# Design review: a minibinder for a GST N-terminal domain-containing protein

The target is a GST N-terminal domain-containing protein from a Solirubrobacterales bacterium, possibly just one domain of it.

Target sequence: MSTKLHTCGASWLKIDAHPCWTVEKALNERGVDYEAVRGPTYPRSRRKAIEEHTNQRLLPVIETADGTWIREDSKVLIERINTGEFD

Starting binder, 67 residues: PSRDEMVEFYANEIARIIRSRARSDKEAYYAMEDLMERLAERLPFIIDDVHERLKPKALAILEELAQ

The site comprises target loop residues Gly9, Ala10, Trp12, Leu13, Ile15, Ala17, His18, Tyr42 and Pro43, and helical residues Pro19, Arg44, Ser45 and Arg46. All structures and outcomes here are model predictions, not experimental results. Each round mutates the parent sequence, the best design so far.

## Round 1

Binder lysine 26, against target Ala17, goes to alanine, and lysine 55, against target Trp12, to arginine. In simulations of the complex, this variant is predicted to bind more favorably than the starting sequence, and both mutations are kept. Ala26 only grazes Ala17, while Arg55 stays on Trp12. Binder Asp25 gains target Ile15, and binder His51 loses its hydrogen bond to Trp12. Neither mutation can be credited separately.

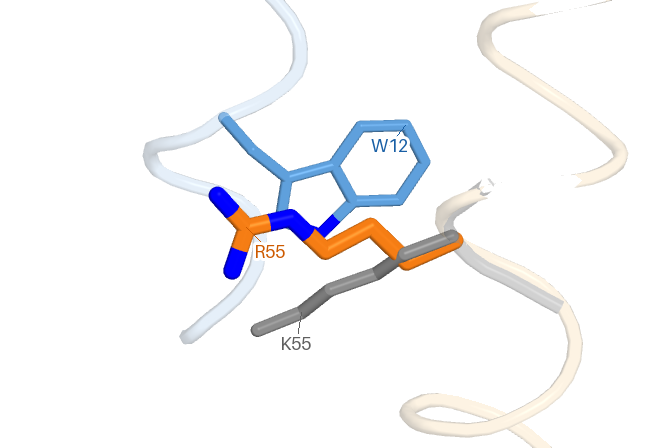
Lysine 55 to arginine beside target Trp12, with the old side chain gray, the new one orange and the target blue. Here and below, any dashes link polar atoms that lie close in one sampled model; the text goes by what most predictions agree on, which may be fewer bonds.

## Round 2

Binder alanine 40, on target Tyr42 and Pro43, goes to phenylalanine, and glutamate 41, on Pro43, to glutamine. Checked in silico, the pair looks like a large downgrade. Neither new residue can be placed reliably. A ring at position 40 may crowd the target loop, but that is conjecture.

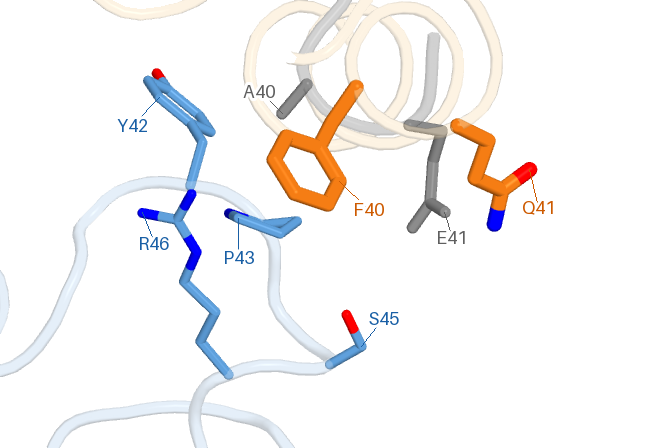
Alanine 40 to phenylalanine and glutamate 41 to glutamine, with target Tyr42, Pro43, Ser45 and Arg46.

## Round 3

Binder aspartate 25, touching target Ile15, goes to glutamate, as does arginine 55, touching target Trp12. As modelled, this variant may well bind less tightly than the parent sequence. Both contacts persist. Losing a positive charge beside the aromatic ring could matter, though either mutation may be responsible.

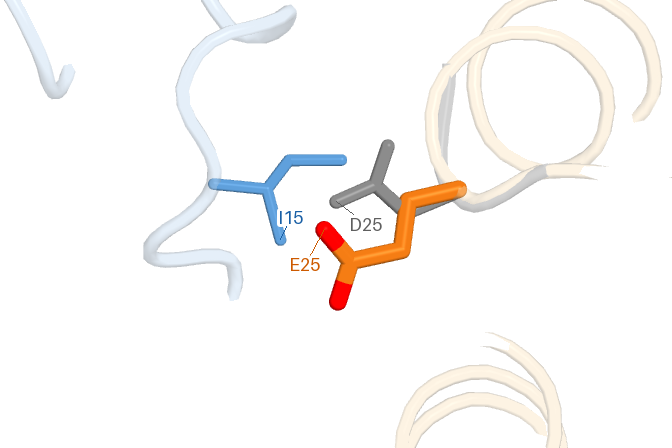
Aspartate 25 to glutamate, with target Ile15.

## Round 4

Consider binder aspartate 25 to glutamate with glutamate 41 to alanine, where the old residues touch target Ile15 and Pro43 respectively. The pair hurts predicted binding. Glu25 keeps Ile15, but Ala41 makes no lasting contact. A salt bridge from binder Glu33 to target Arg44 and packing of binder Leu62 on Ile15 appear without compensating. Glu25 is common to this setback and the previous one, but is not isolated.

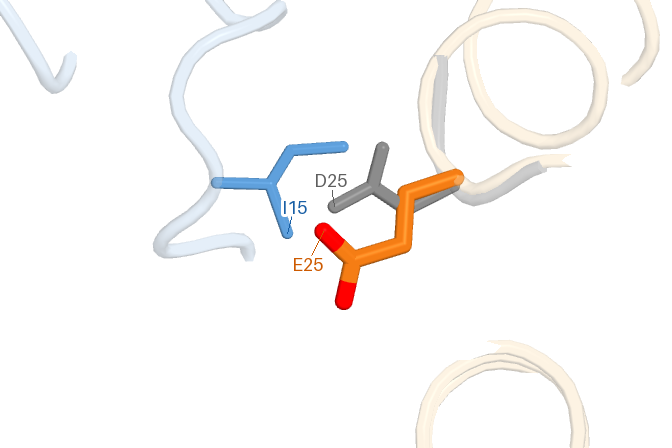
Aspartate 25 to glutamate, beside target Ile15.

## Round 5

Binder glutamate 33, which rests against and hydrogen-bonds to target Tyr42, goes to methionine. In simulations, the variant is predicted to bind less favorably than the parent sequence. Met33 keeps the packing but loses the hydrogen bond. That loss probably outweighs the contacts gained by binder Met32 with target Leu13 and binder His51 with target Trp12.

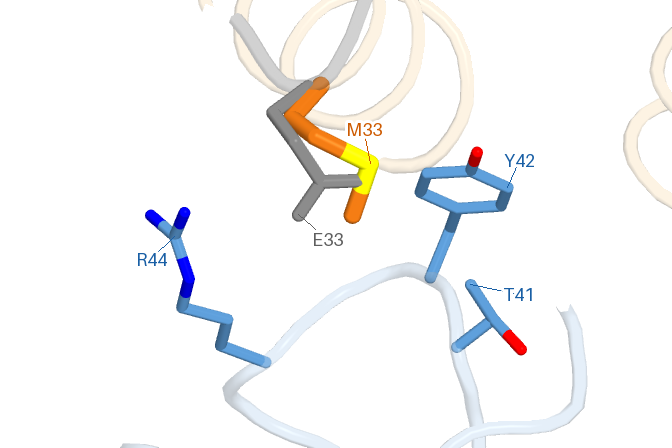
Glutamate 33 to methionine, with target Thr41, Tyr42 and Arg44.

## Round 6

Binder methionine 36, lying against target Tyr42, goes to leucine. In silico, this looks like a major downgrade. Leu36 still meets Tyr42, and binder Glu33 gains a salt bridge to target Arg44, so the contacts do not explain it. Flexible, unbranched methionine may simply fit the ring better.

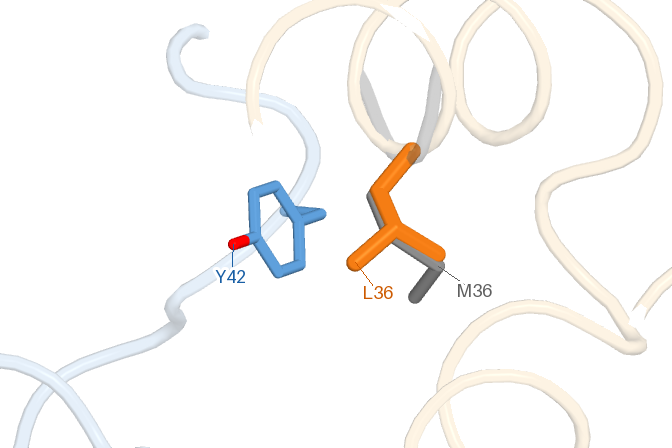
Methionine 36 to leucine, with target Tyr42.

## Round 7

Binder arginine 55, on target Trp12, goes to phenylalanine. Taken alone, this mutation is predicted to leave binding far weaker than in the parent sequence. Phe55 still contacts Trp12, which suggests that a long cationic side chain suits this spot better than another aromatic ring.

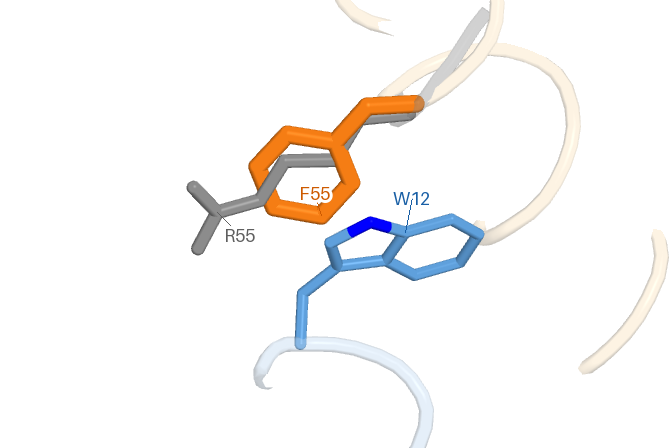
Arginine 55 to phenylalanine, with target Trp12.

## Round 8

Take binder glutamate 33 to serine, replacing a hydrogen-bonding and packing partner of target Tyr42. It hurts modelled binding. Ser33 scarcely reaches Tyr42, and binder Ile47 also loses that ring. Serine is polar but apparently too short.

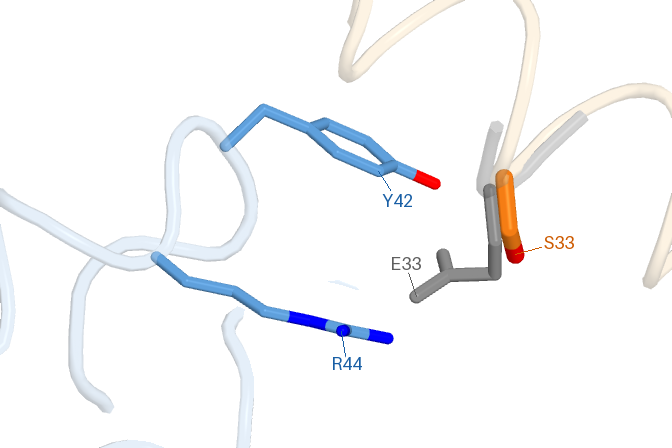
Glutamate 33 to serine, with target Tyr42 and Arg44.

## Round 9

Binder alanine 40, against target Tyr42 and Pro43, goes to glycine. In the simulated complex, the variant is computed to bind more favorably, and it becomes the parent sequence. Gly40 only brushes Pro43, while binder Glu41 gains a hydrogen bond to target Ser45. Glycine usually costs helix stability, but removing the methyl may let helix 2 settle against the target.

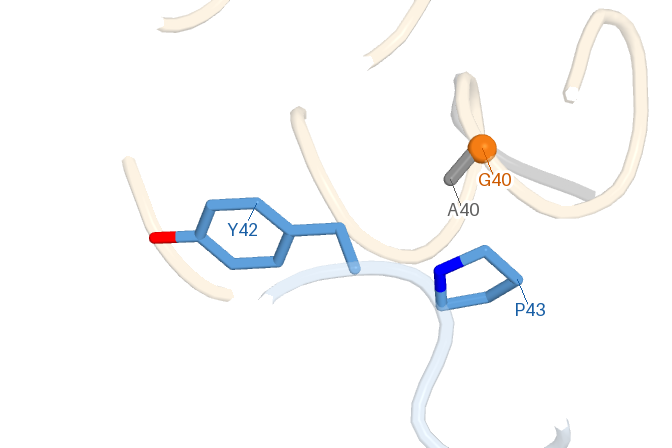
Alanine 40 to glycine, with target Tyr42 and Pro43.

## Round 10

Binder glutamate 33 goes to lysine and leucine 59 to histidine. Here Glu33 packs and hydrogen-bonds with target Tyr42 and forms a salt bridge with target Arg44, while Leu59 lies on target Trp12. Checked computationally, the pair looks like a severe downgrade. Lys33 retains only the Tyr42 packing, and His59 hardly meets Trp12, although binder His51 and Leu62 gain target Thr41 and Leu13 respectively. Repulsion from Arg44 and lost hydrophobic cover on Trp12 could both contribute.

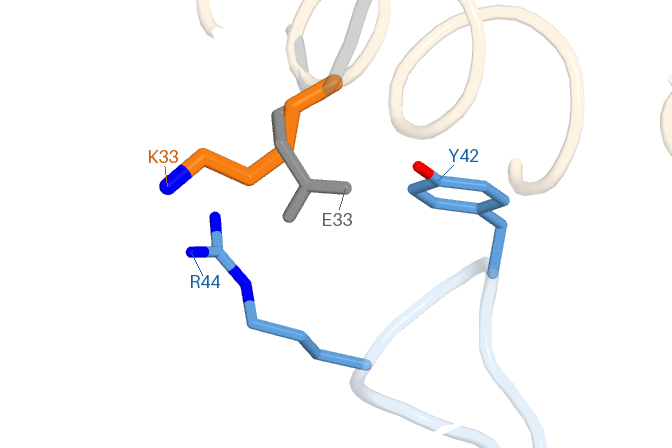
Glutamate 33 to lysine, with target Tyr42 and Arg44.

## Round 11

Binder alanine 58, in helix 3 against target Trp12, goes to glycine. On its own, this is expected to tighten binding, and it is carried forward. Gly58 barely reaches Trp12, but binder Met32, His51 and Leu62 gain target Leu13, Gly9 and Ile15 respectively. Less bulk beside the tryptophan plausibly lets these neighbors close in.

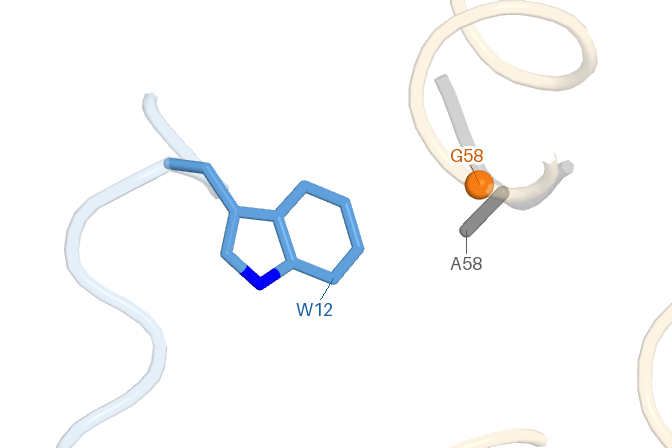
Alanine 58 to glycine, with target Trp12.

## Round 12

Now consider binder aspartate 25, next to target Ile15, to asparagine. Predicted binding is essentially unchanged, and the parent sequence stays. Asn25 keeps the same contact, so the charge seems to matter little beside this nonpolar residue.

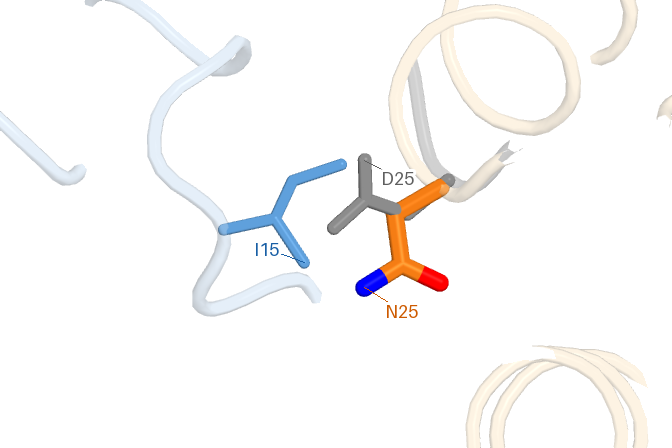
Aspartate 25 to asparagine, with target Ile15.

## Round 13

Binder aspartate 25, on target Ile15, goes to asparagine, and alanine 28, which has no stable target contact, to phenylalanine. In simulations, the variant is predicted to bind more favorably than the parent sequence, and both mutations are kept. Asn25 stays on Ile15, and Phe28 reaches target Trp12 and Leu13, while binder Tyr29 gives up Ile15 and binder Met32 gives up Leu13. Since Asn25 alone is neutral, the gain likely comes from the new ring covering this hydrophobic patch.

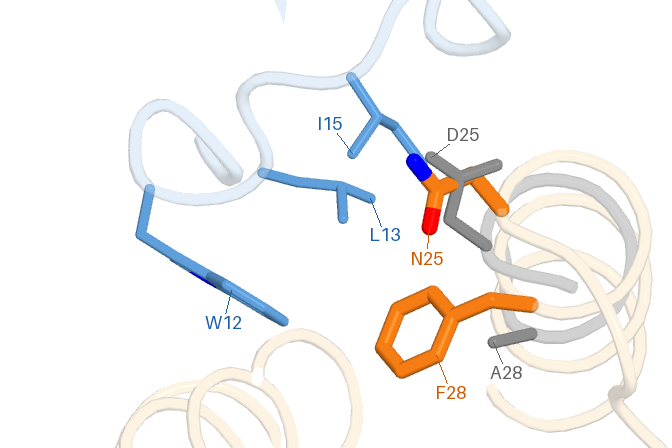
Aspartate 25 to asparagine and alanine 28 to phenylalanine, with target Trp12, Leu13 and Ile15.

## Round 14

Binder histidine 51, which touches target Gly9, Ala10 and Tyr42 and hydrogen-bonds to Trp12, goes to glutamate. In silico, it looks like a downgrade. Glu51 keeps Tyr42 and packs and hydrogen-bonds with target Thr41, and binder Glu33 forms its salt bridge to target Arg44. These apparently cannot replace histidine's hold on Gly9, Ala10 and Trp12.

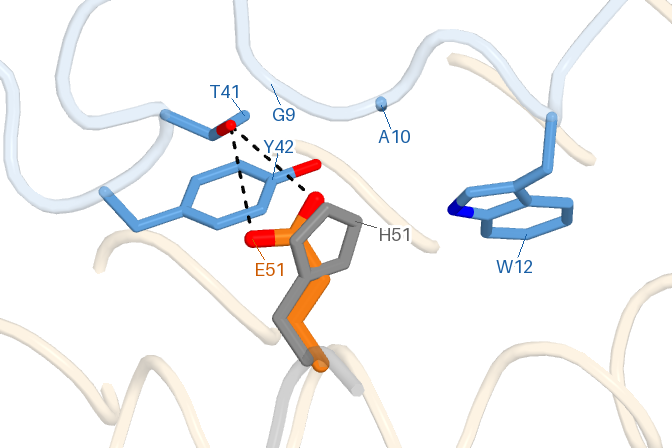
Histidine 51 to glutamate, with target Gly9, Ala10, Trp12, Thr41 and Tyr42.

## Round 15

Binder glutamate 37 goes to tyrosine and leucine 62 to isoleucine. Glu37 lies against target Pro43 and Arg44 and hydrogen-bonds to the Arg44 backbone, while Leu62 touches target Leu13 and Ile15. Taken together, the mutations are expected to weaken binding greatly. Tyr37 contacts target Tyr42 and Arg44 and hydrogen-bonds to target Arg47, losing Pro43 and the backbone bond. Ile62 keeps only Ile15. Binder Glu33 also loses its Tyr42 packing, and binder His51 loses target Gly9. Either mutation could be disturbing the fit.

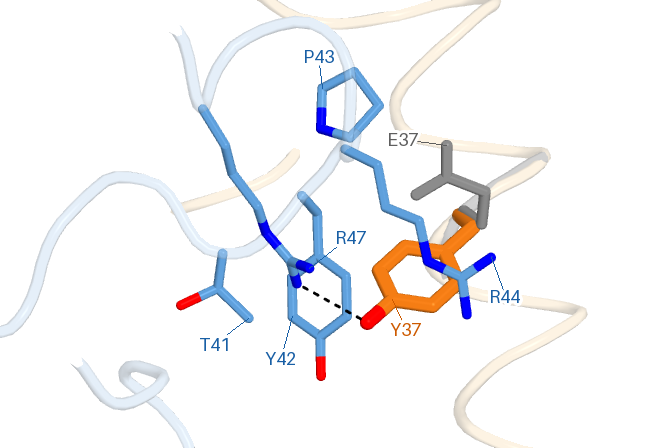
Glutamate 37 to tyrosine, with target Thr41, Tyr42, Pro43, Arg44 and Arg47.

## Round 16

Turn to binder methionine 36, on target Tyr42, mutated to glutamate. It badly hurts predicted binding. Glu36 still touches Tyr42, but binder His51 loses both that ring and target Gly9. Binder Met32, Glu33 and His51 gain contacts with target Leu13, Arg44 and Trp12 respectively, without making up the loss. Burying a charge against the tyrosine is probably costly.

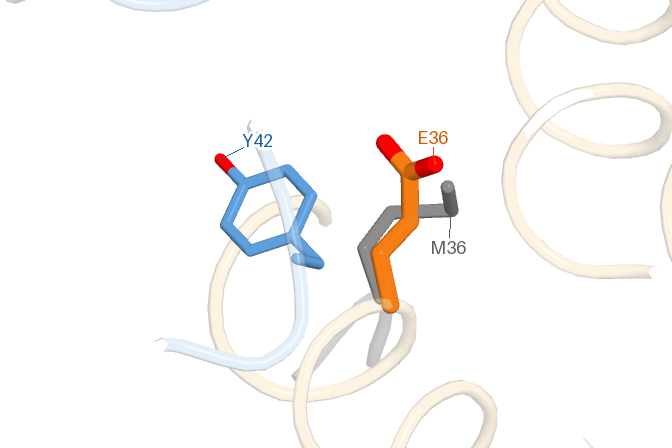
Methionine 36 to glutamate, with target Tyr42.

## Round 17

Binder alanine 26, just grazing target Ala17, goes to methionine, and arginine 55, on target Trp12, to lysine. In simulations, the variant is predicted to bind about as favorably as the parent sequence, which is retained. Met26 rests on Ala17 and Lys55 keeps Trp12. Either cation may serve at position 55, although the two mutations could be offsetting each other.

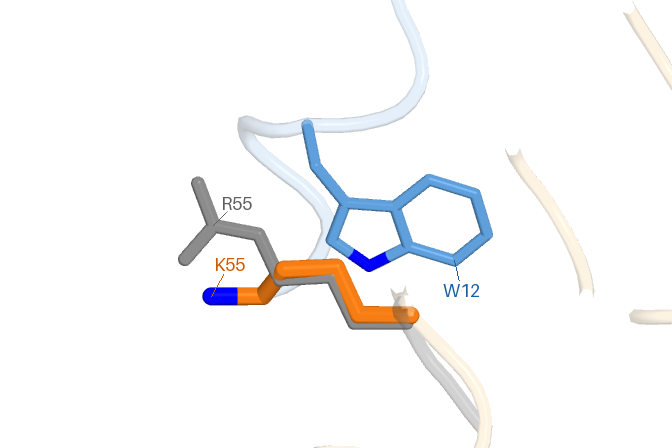
Arginine 55 to lysine, with target Trp12.

## The final design

The best design comes from round 13. It carries aspartate 25 to asparagine, lysine 26 to alanine, alanine 28 to phenylalanine, alanine 40 to glycine, lysine 55 to arginine and alanine 58 to glycine. It is predicted to bind far better than the start, with a confidently modelled interface.

Final sequence: PSRDEMVEFYANEIARIIRSRARSNAEFYYAMEDLMERLGERLPFIIDDVHERLRPKGLAILEELAQ

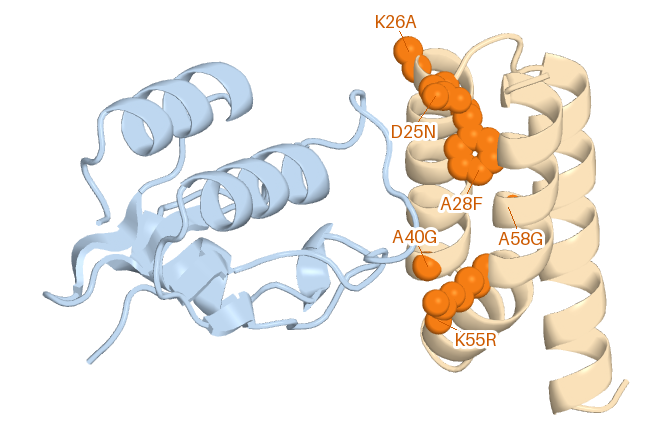
The final complex, with the target pale blue, the binder pale orange and side chains that differ from the start as orange spheres.

## What this target wants

The predictions favor a binder whose helices 2 and 3 enclose target Trp12 and Tyr42. Around target Trp12, Leu13 and Ile15, they favor an aromatic ring at binder position 28, hydrophobic Met32, Leu59 and Leu62, and a long cation at 55. Binder Tyr29 covers target Leu13 and Ala17 through Pro19, though it is never varied.

Around target Tyr42, they favor methionine at binder position 36, a hydrogen-bonding glutamate at 33, and histidine at 51 to span both loops. Binder Glu37 holds the target Arg44 backbone, and binder Asp48 pairs with target Arg46. Glycine is preferred to alanine at binder positions 40 and 58.

The predictions disfavor leucine or glutamate at binder position 36, phenylalanine at 55, methionine or serine at 33, and glutamate at 51. Glu25, Lys33, Tyr37, Phe40, Ala41, Gln41, Glu55, His59 and Ile62 appear only in losing pairs, so the evidence against each is weaker.